An antibody Fv against transthyretin

A glutamate on a strand of transthyretin, here from a mormyrid fish, lay in the middle of the site, with the antibody's heavy chain touching both its backbone and its side chain. All structures and outcomes here came from computation, and none from the bench.

Target sequence: MTRTALSLLAAITVLFCDATPEDYKTCPLMVKVLDAVSGLPASAVKLEAYRHTDNNWSLIQEGATDNTGEVHGLIEEKDFVPGLYKVVFQTKAYWKSKDQEAFHETAEVIFTAHGQGHRHYTLALLLSPYSYSTTAVVTNPQE

Starting Fv: VH: QVQLQQSGAELVKPGASVKLSCKASGYTFTEFYMYWVKQRPGQGLEWIGEINPNNGDSNFNEKFKSKATLTVDKSSSTAYMQLSSLTSEDSAVYYCTRSAPFKYWGQGTLVTVSA VL: DIQMTQSPASLSVSVGETVTITCRASENINNNLAWYQQKQGKSPQLLVYAASNLADGVPSRFSGSGSGTQYSLKINSLQSEDFGSYYCQHYGSGPATFGGGTKLEIK

Predicted complex (target, then binder):
């Protein structure tokens, strides 16, 4: 189920999280969304990143995927503390924009960050109208 | 660094329309919603609406649905708000701000509606 | 729509005093609440997000707290640069809504 998606997304290169040349950095948390029907990036997918604090999901940043199916800058390095995180993708609205019926209201990725030391995360999402799969690419920015 | 640069002050007549601009730099324009906020003199902040700059999808405060139209030009990383059928109630400073939470704000554009 | 009720509307205080501004939401907003400072003639600046997280560059004398429907911004040991207007804002699901504001003036 996920090996083809993993291989496709493992080729994600280091990108600037900041648009200025002097501030280029590896993104601490980014997303990559692929449309499995078209085989193209899923653009304009709304999403929200949350941190679990005080028994609540507190919104850190909202965004939408660009033409490459990506969002950079969901969180800055200094704010990316150890903890429980959730990214919610508004996938039904995406499929509605394609005139396709969809089953899921959203796709959600819930994960614990930095359990084995500070890491960077790419959340990969492969979308179909009646299914989705997700995998993570986890890198150590010190290597 | 992220910057939102708004167009200059406008002096307009009642019944006219005005188009305000907000040029974004320092980030990927299509990755974050752009919001618009109104502030009348000596008064608080009022959310007008938001736009997805990748596909142009907009949501509005119901109060402003017939007043405001939001658009973008992706090639210039610029968001626009058109205000129509202007009255004295529309005299205000208008801000653009990037996706919630609102960390980055434009400097504001003063619109004065005067006969 | 969620209504945000902010109090007080104005406050006259001296440098060095401690100030608390409150904000009540019409329903549970799950800590999706921000505080902004606006100085005369300037754009708003984010102070606090997610009810209690200080934004970058904000002095530690500012703090946010609360949950559910009740939230507070506290300014310890007020400085002269802290005078201005303060707004709470709900930014979770649904329309973003602002409180009515609190004008903080020098006594």

Numbering runs sequentially along each chain, without an antibody scheme. Antibody residues are marked heavy or light, and unmarked residues belong to the target. The glutamate was E62, in the stretch from L59 to A64. Heavy CDR-H3 hydrogen-bonded to that stretch, CDR-H1 and CDR-H2 gathered around A64 and its neighbours, and the light chain reached N56, L59 and K78. Each variant was compared with the parent sequence, meaning the best design up to that point.

1. With heavy Y33K in place, predicted binding fell sharply. The CDR-H1 tyrosine had rested against K46 and A64, whereas the lysine hydrogen-bonded to the I60 backbone in a different pose. Losing the ring and bringing a positive charge near K46 probably both disfavoured the original arrangement.

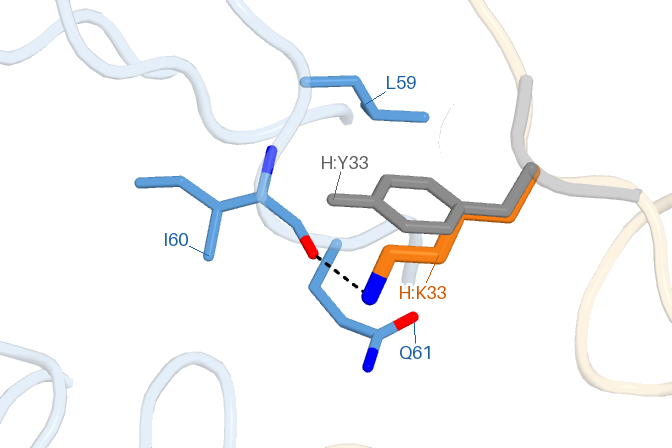
Heavy Y33K near L59, I60 and Q61, with the old binder laid onto the new pose, the old side chain gray, the new one orange and target residues blue. Here and below, any dashes link polar atoms that lie close in one sampled model; the text follows the consensus of the predictions, so the two can differ.

2. Incorporating heavy A100F reduced predicted affinity. This CDR-H3 alanine had hydrogen-bonded through its backbone to Q61 and E62. Phenylalanine reached L59 but lost those bonds, suggesting that the rigid ring could not fit without disturbing the main chain.

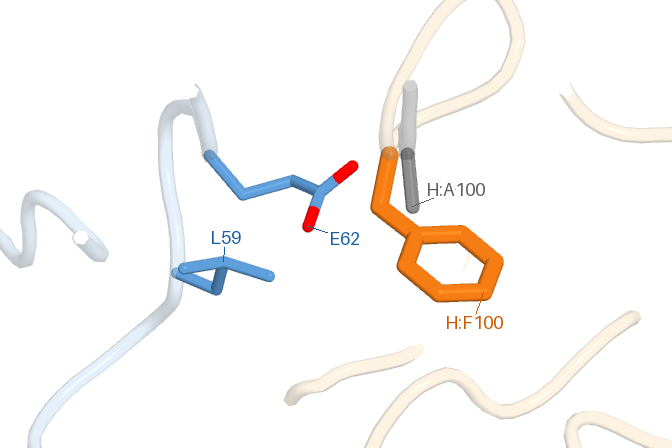
Heavy A100F beside L59 and E62.

3. When heavy T30L was made, the Fv was predicted to bind better. In CDR-H1, threonine had only grazed A64, T65 and D66. Leucine settled against D66, and heavy N54 gained a hydrogen bond to the T65 backbone, so the larger side chain may have helped seat the neighbouring loop. This became the parent sequence.

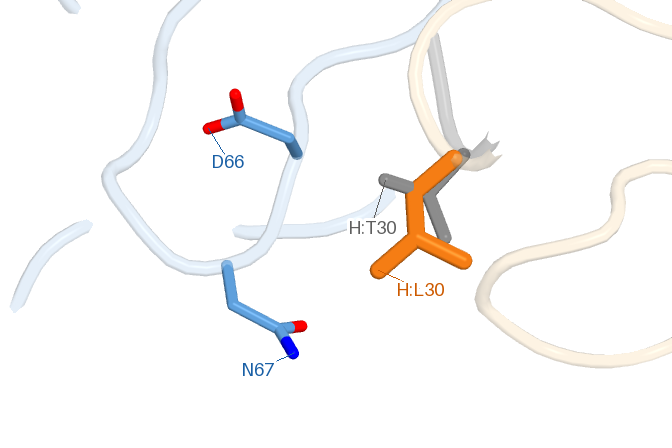
Heavy T30L beside D66 and N67.

4. Heavy S99G gave a better binder in the prediction. The CDR-H3 serine had hydrogen-bonded to Q61 and the E62 backbone, and glycine hardly touched either. Next door, however, heavy A100 gained packing and further hydrogen bonding with E62. Removing the side chain probably let the loop lie closer to the strand. The mutation was carried forward.

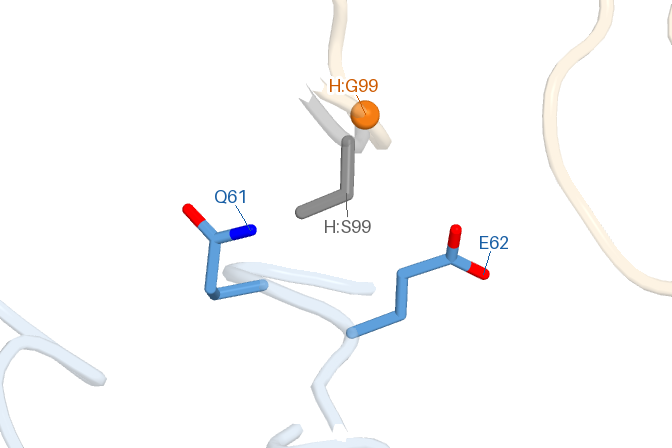
Heavy S99G beside Q61 and E62.

5. For variant heavy E31D, computed affinity decreased relative to the parent sequence. Aspartate kept this CDR-H1 position's hydrogen bonds to A64 and H72 and its contact with V71, but stopped packing against D66 and H72. The shorter acid apparently gave up useful contact while remaining near the negative charge of D66.

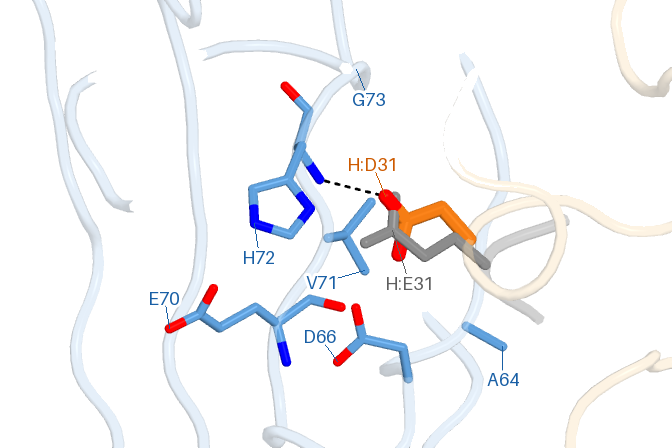
Heavy E31D among A64, D66, V71 and H72.

6. With light Y91F in place, predicted binding stayed about level. The CDR-L3 ring still lay against L59, though its hydrogen bond to the L59 backbone went with the hydroxyl. That bond seemed to contribute little. The parent sequence kept tyrosine.

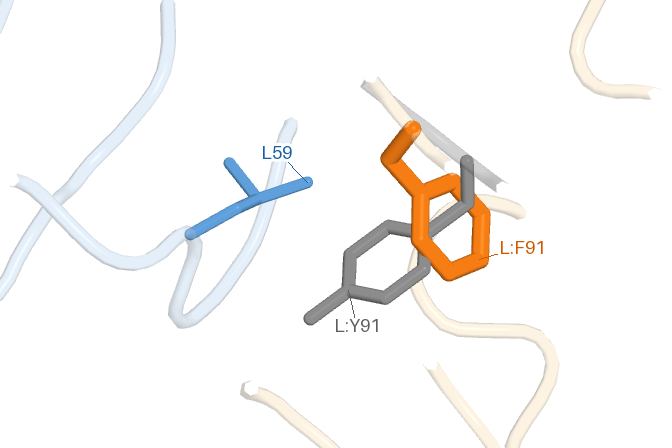
Light Y91F beside L59.

7. Incorporating heavy L30A lowered modelled affinity. Alanine still touched D66, but heavy N54 lost the bond to the T65 backbone that had arrived with leucine. Since threonine had also lacked it, leucine's benefit plausibly ran through CDR-H2.

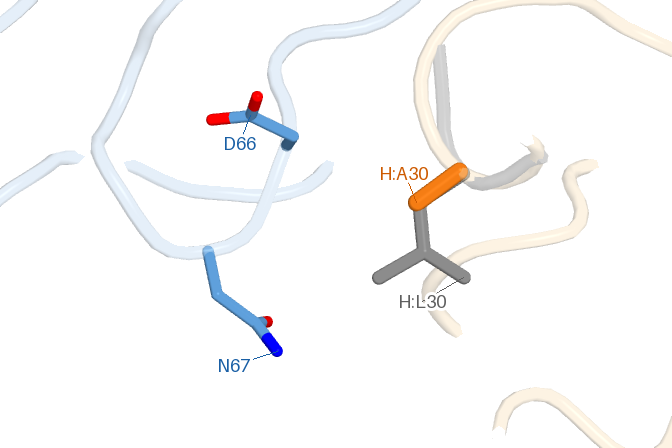
Heavy L30A beside D66 and N67.

8. When heavy F32D was made, the Fv was predicted to bind far worse. The CDR-H1 phenylalanine had covered Q61 and G73, a job poorly suited to a small, charged group that prefers water. The variant could not be placed reliably on the target, so its contacts could not be read.

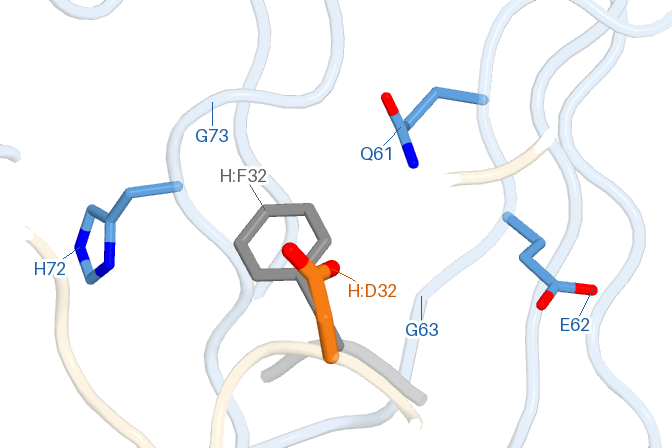
Heavy F32D laid onto the earlier design's pose, near Q61, E62, H72 and G73.

9. Heavy N52Q/A100K gave a better predicted binder. In CDR-H2, glutamine traded a hydrogen bond to the A44 backbone for contact with A64. Lysine reached L59, as phenylalanine had, yet preserved the backbone bonds to Q61 and E62, perhaps because its chain could bend. Neither mutation was tested alone, so the gain belonged to the pair, and both entered the parent sequence.

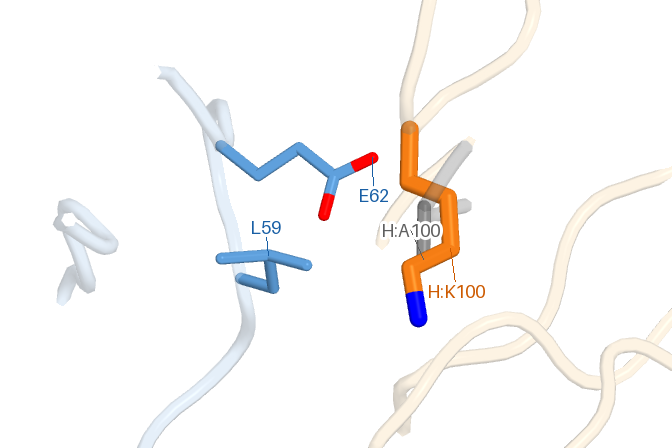
Heavy A100K beside L59 and E62.

10. For variant heavy Y33F, computed affinity roughly matched the parent sequence. Either ring lay over K46, E62 and G63, and heavy Q52 picked up a bond to the A44 backbone. Set beside the lysine result, this suggested that the ring mattered and the hydroxyl was dispensable. Tyrosine stayed.

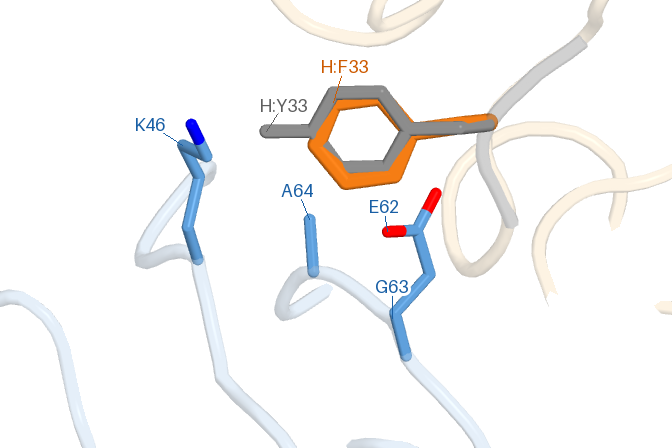
Heavy Y33F with K46, E62, G63 and A64.

11. With heavy Y27V/Y35V in place, predicted binding dropped steeply. Of these CDR-H1 residues, heavy Y27 had only brushed F16, and its replacement met T20, P21 and Y24. Heavy Y35 had leaned on and hydrogen-bonded to E62, whereas valine there found no lasting contact. Heavy E31, F32 and G99 also lost contacts. Releasing E62 was a likely cause, although the mutations were not separated.

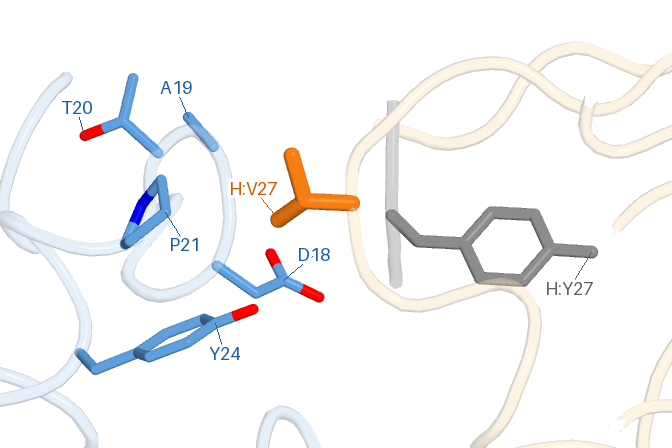
Heavy Y27V near T20, P21 and Y24, with the old binder laid onto the new pose.

12. Incorporating light Y91D reduced expected affinity. Aspartate scarcely reached L59, while heavy K100 lost its packing against L59 and heavy Y33 against E62. Given that phenylalanine had been tolerated, the target leucine seemed to need a broad hydrophobic partner.

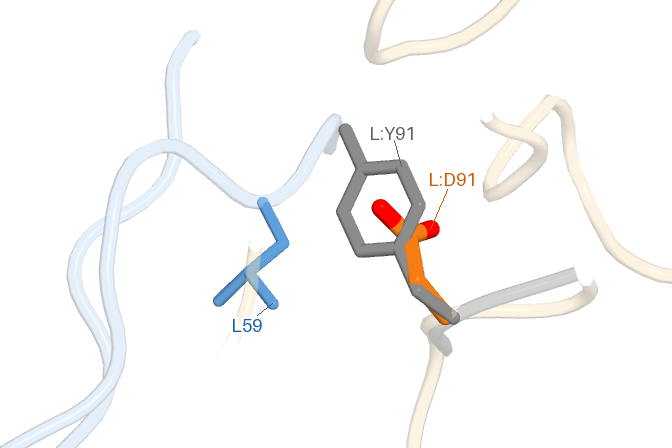
Light Y91D beside L59.

13. When heavy G99K/light D56E was introduced, the Fv was predicted to bind much worse. Lysine exchanged a backbone bond to Q61 for a salt bridge with E76, and the CDR-L2 acid kept its bridge to K78. Heavy K100 also bridged to E62, but heavy Y35 lost packing there and light Y91 lost its bond to L59. Crowding in CDR-H3 may have outweighed the new charge pairs, though neither mutation was isolated.

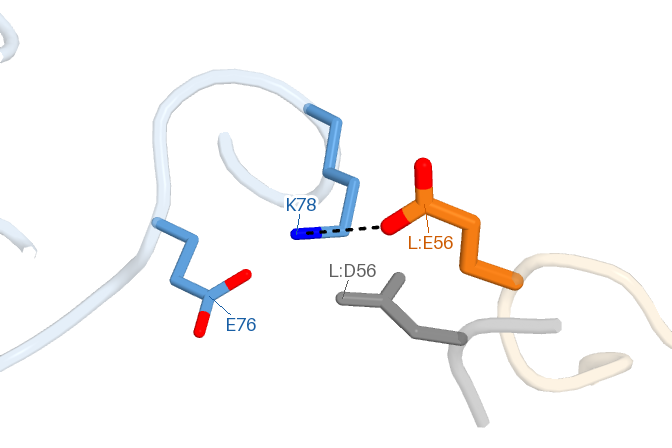
Light D56E beside E76 and K78.

14. Light N53D brought essentially no change in modelled binding. The CDR-L2 asparagine had been just within reach of R51, and aspartate formed a salt bridge with it, while light N30 lost contact with N56. The bridge may only have repaid the cost of taking water from both charges. The mutation was not kept.

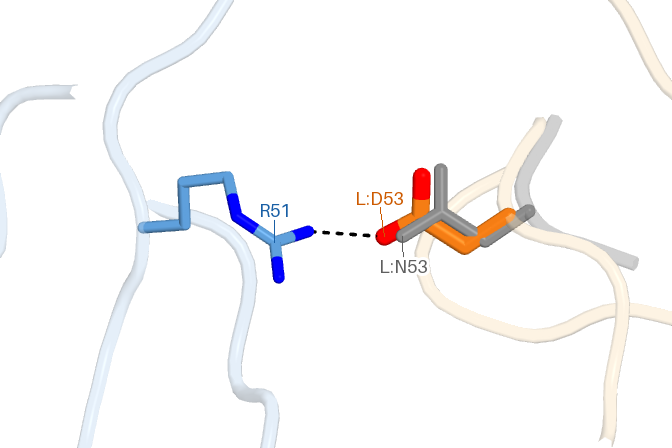
Light N53D beside R51.

15. For variant heavy G99P, predicted affinity fell below that of the parent sequence. The backbone bond to Q61 survived, but heavy Y35 lost its hydrogen bond and packing with E62, which now lay near the like charge of heavy E50. As with serine and lysine, a side chain here seemed to hinder the fit around E62.

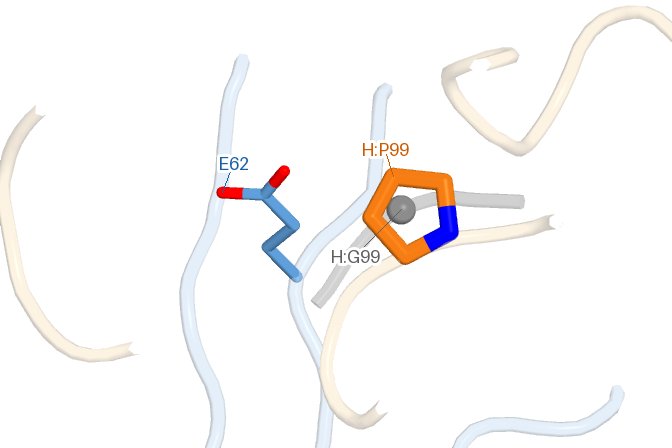
Heavy G99P beside E62.

16. With heavy Q52L/light N53A in place, computed binding held about steady. Leucine kept the A64 contact and added K46, while alanine, like asparagine, hardly met R51. Heavy D57 gained a salt bridge to K46 as heavy Y33 lost contact with it, and heavy N54 switched a hydrogen bond from N67 to S43. These exchanges may have cancelled, and neither mutation was retained.

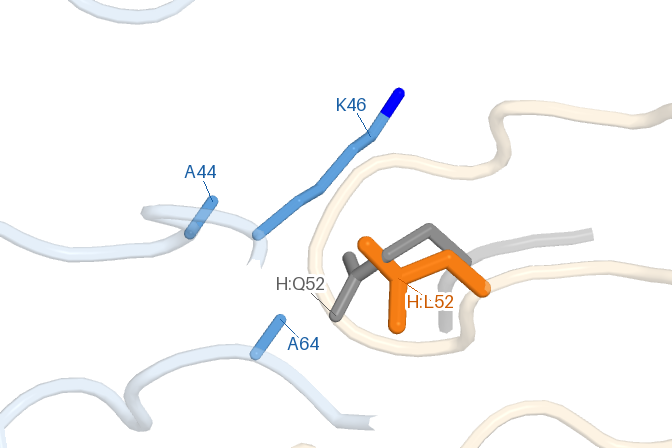
Heavy Q52L with A44, K46 and A64.

17. Incorporating heavy G26R left predicted affinity about the same. The CDR-H1 glycine had only skimmed F16, and arginine found no consistent partner, as might be expected at the rim of an interface. Glycine stayed.

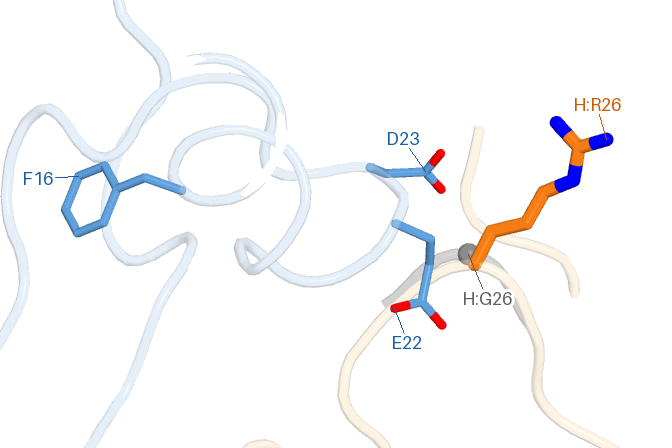
Heavy G26R with F16, E22 and D23.

The best design was variant 9, carrying heavy T30L/N52Q/S99G/A100K with the light chain unchanged. It was predicted to bind far better than the starting Fv, and its interface was modelled with confidence.

Final Fv: VH: QVQLQQSGAELVKPGASVKLSCKASGYTFLEFYMYWVKQRPGQGLEWIGEIQPNNGDSNFNEKFKSKATLTVDKSSSTAYMQLSSLTSEDSAVYYCTRGKPFKYWGQGTLVTVSA VL: DIQMTQSPASLSVSVGETVTITCRASENINNNLAWYQQKQGKSPQLLVYAASNLADGVPSRFSGSGSGTQYSLKINSLQSEDFGSYYCQHYGSGPATFGGGTKLEIK

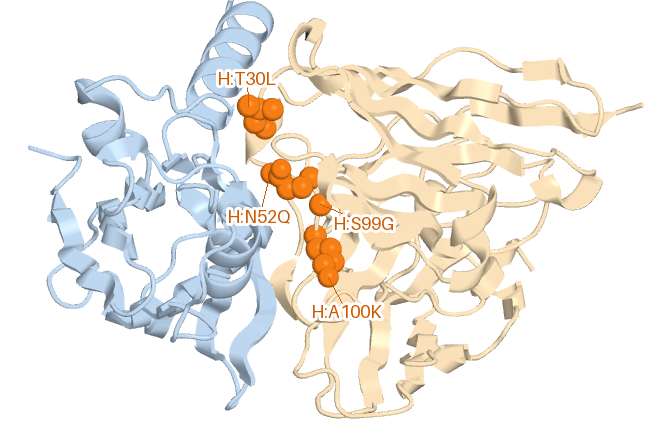
The final complex, with the target pale blue, the binder pale orange and the side chains that differ from the start as orange spheres.

The predictions favoured a close fit along the target strand from L59 to A64. That meant glycine at heavy 99 and a residue at heavy 100 that preserved backbone bonding to Q61 and E62, with lysine doing well alongside heavy Q52. They favoured aromatic rings at heavy 32, heavy 33 and light 91, the last two with or without a hydroxyl, and probably tyrosine at heavy 35 to hold E62. Near D66 and H72 they preferred the reach of leucine at heavy 30 and glutamate at heavy 31. They disfavoured charged replacements for those rings, phenylalanine at heavy 100 and added bulk at heavy 99. New salt bridges were no assurance of better predicted binding, which tended to follow packing and backbone fit along the strand.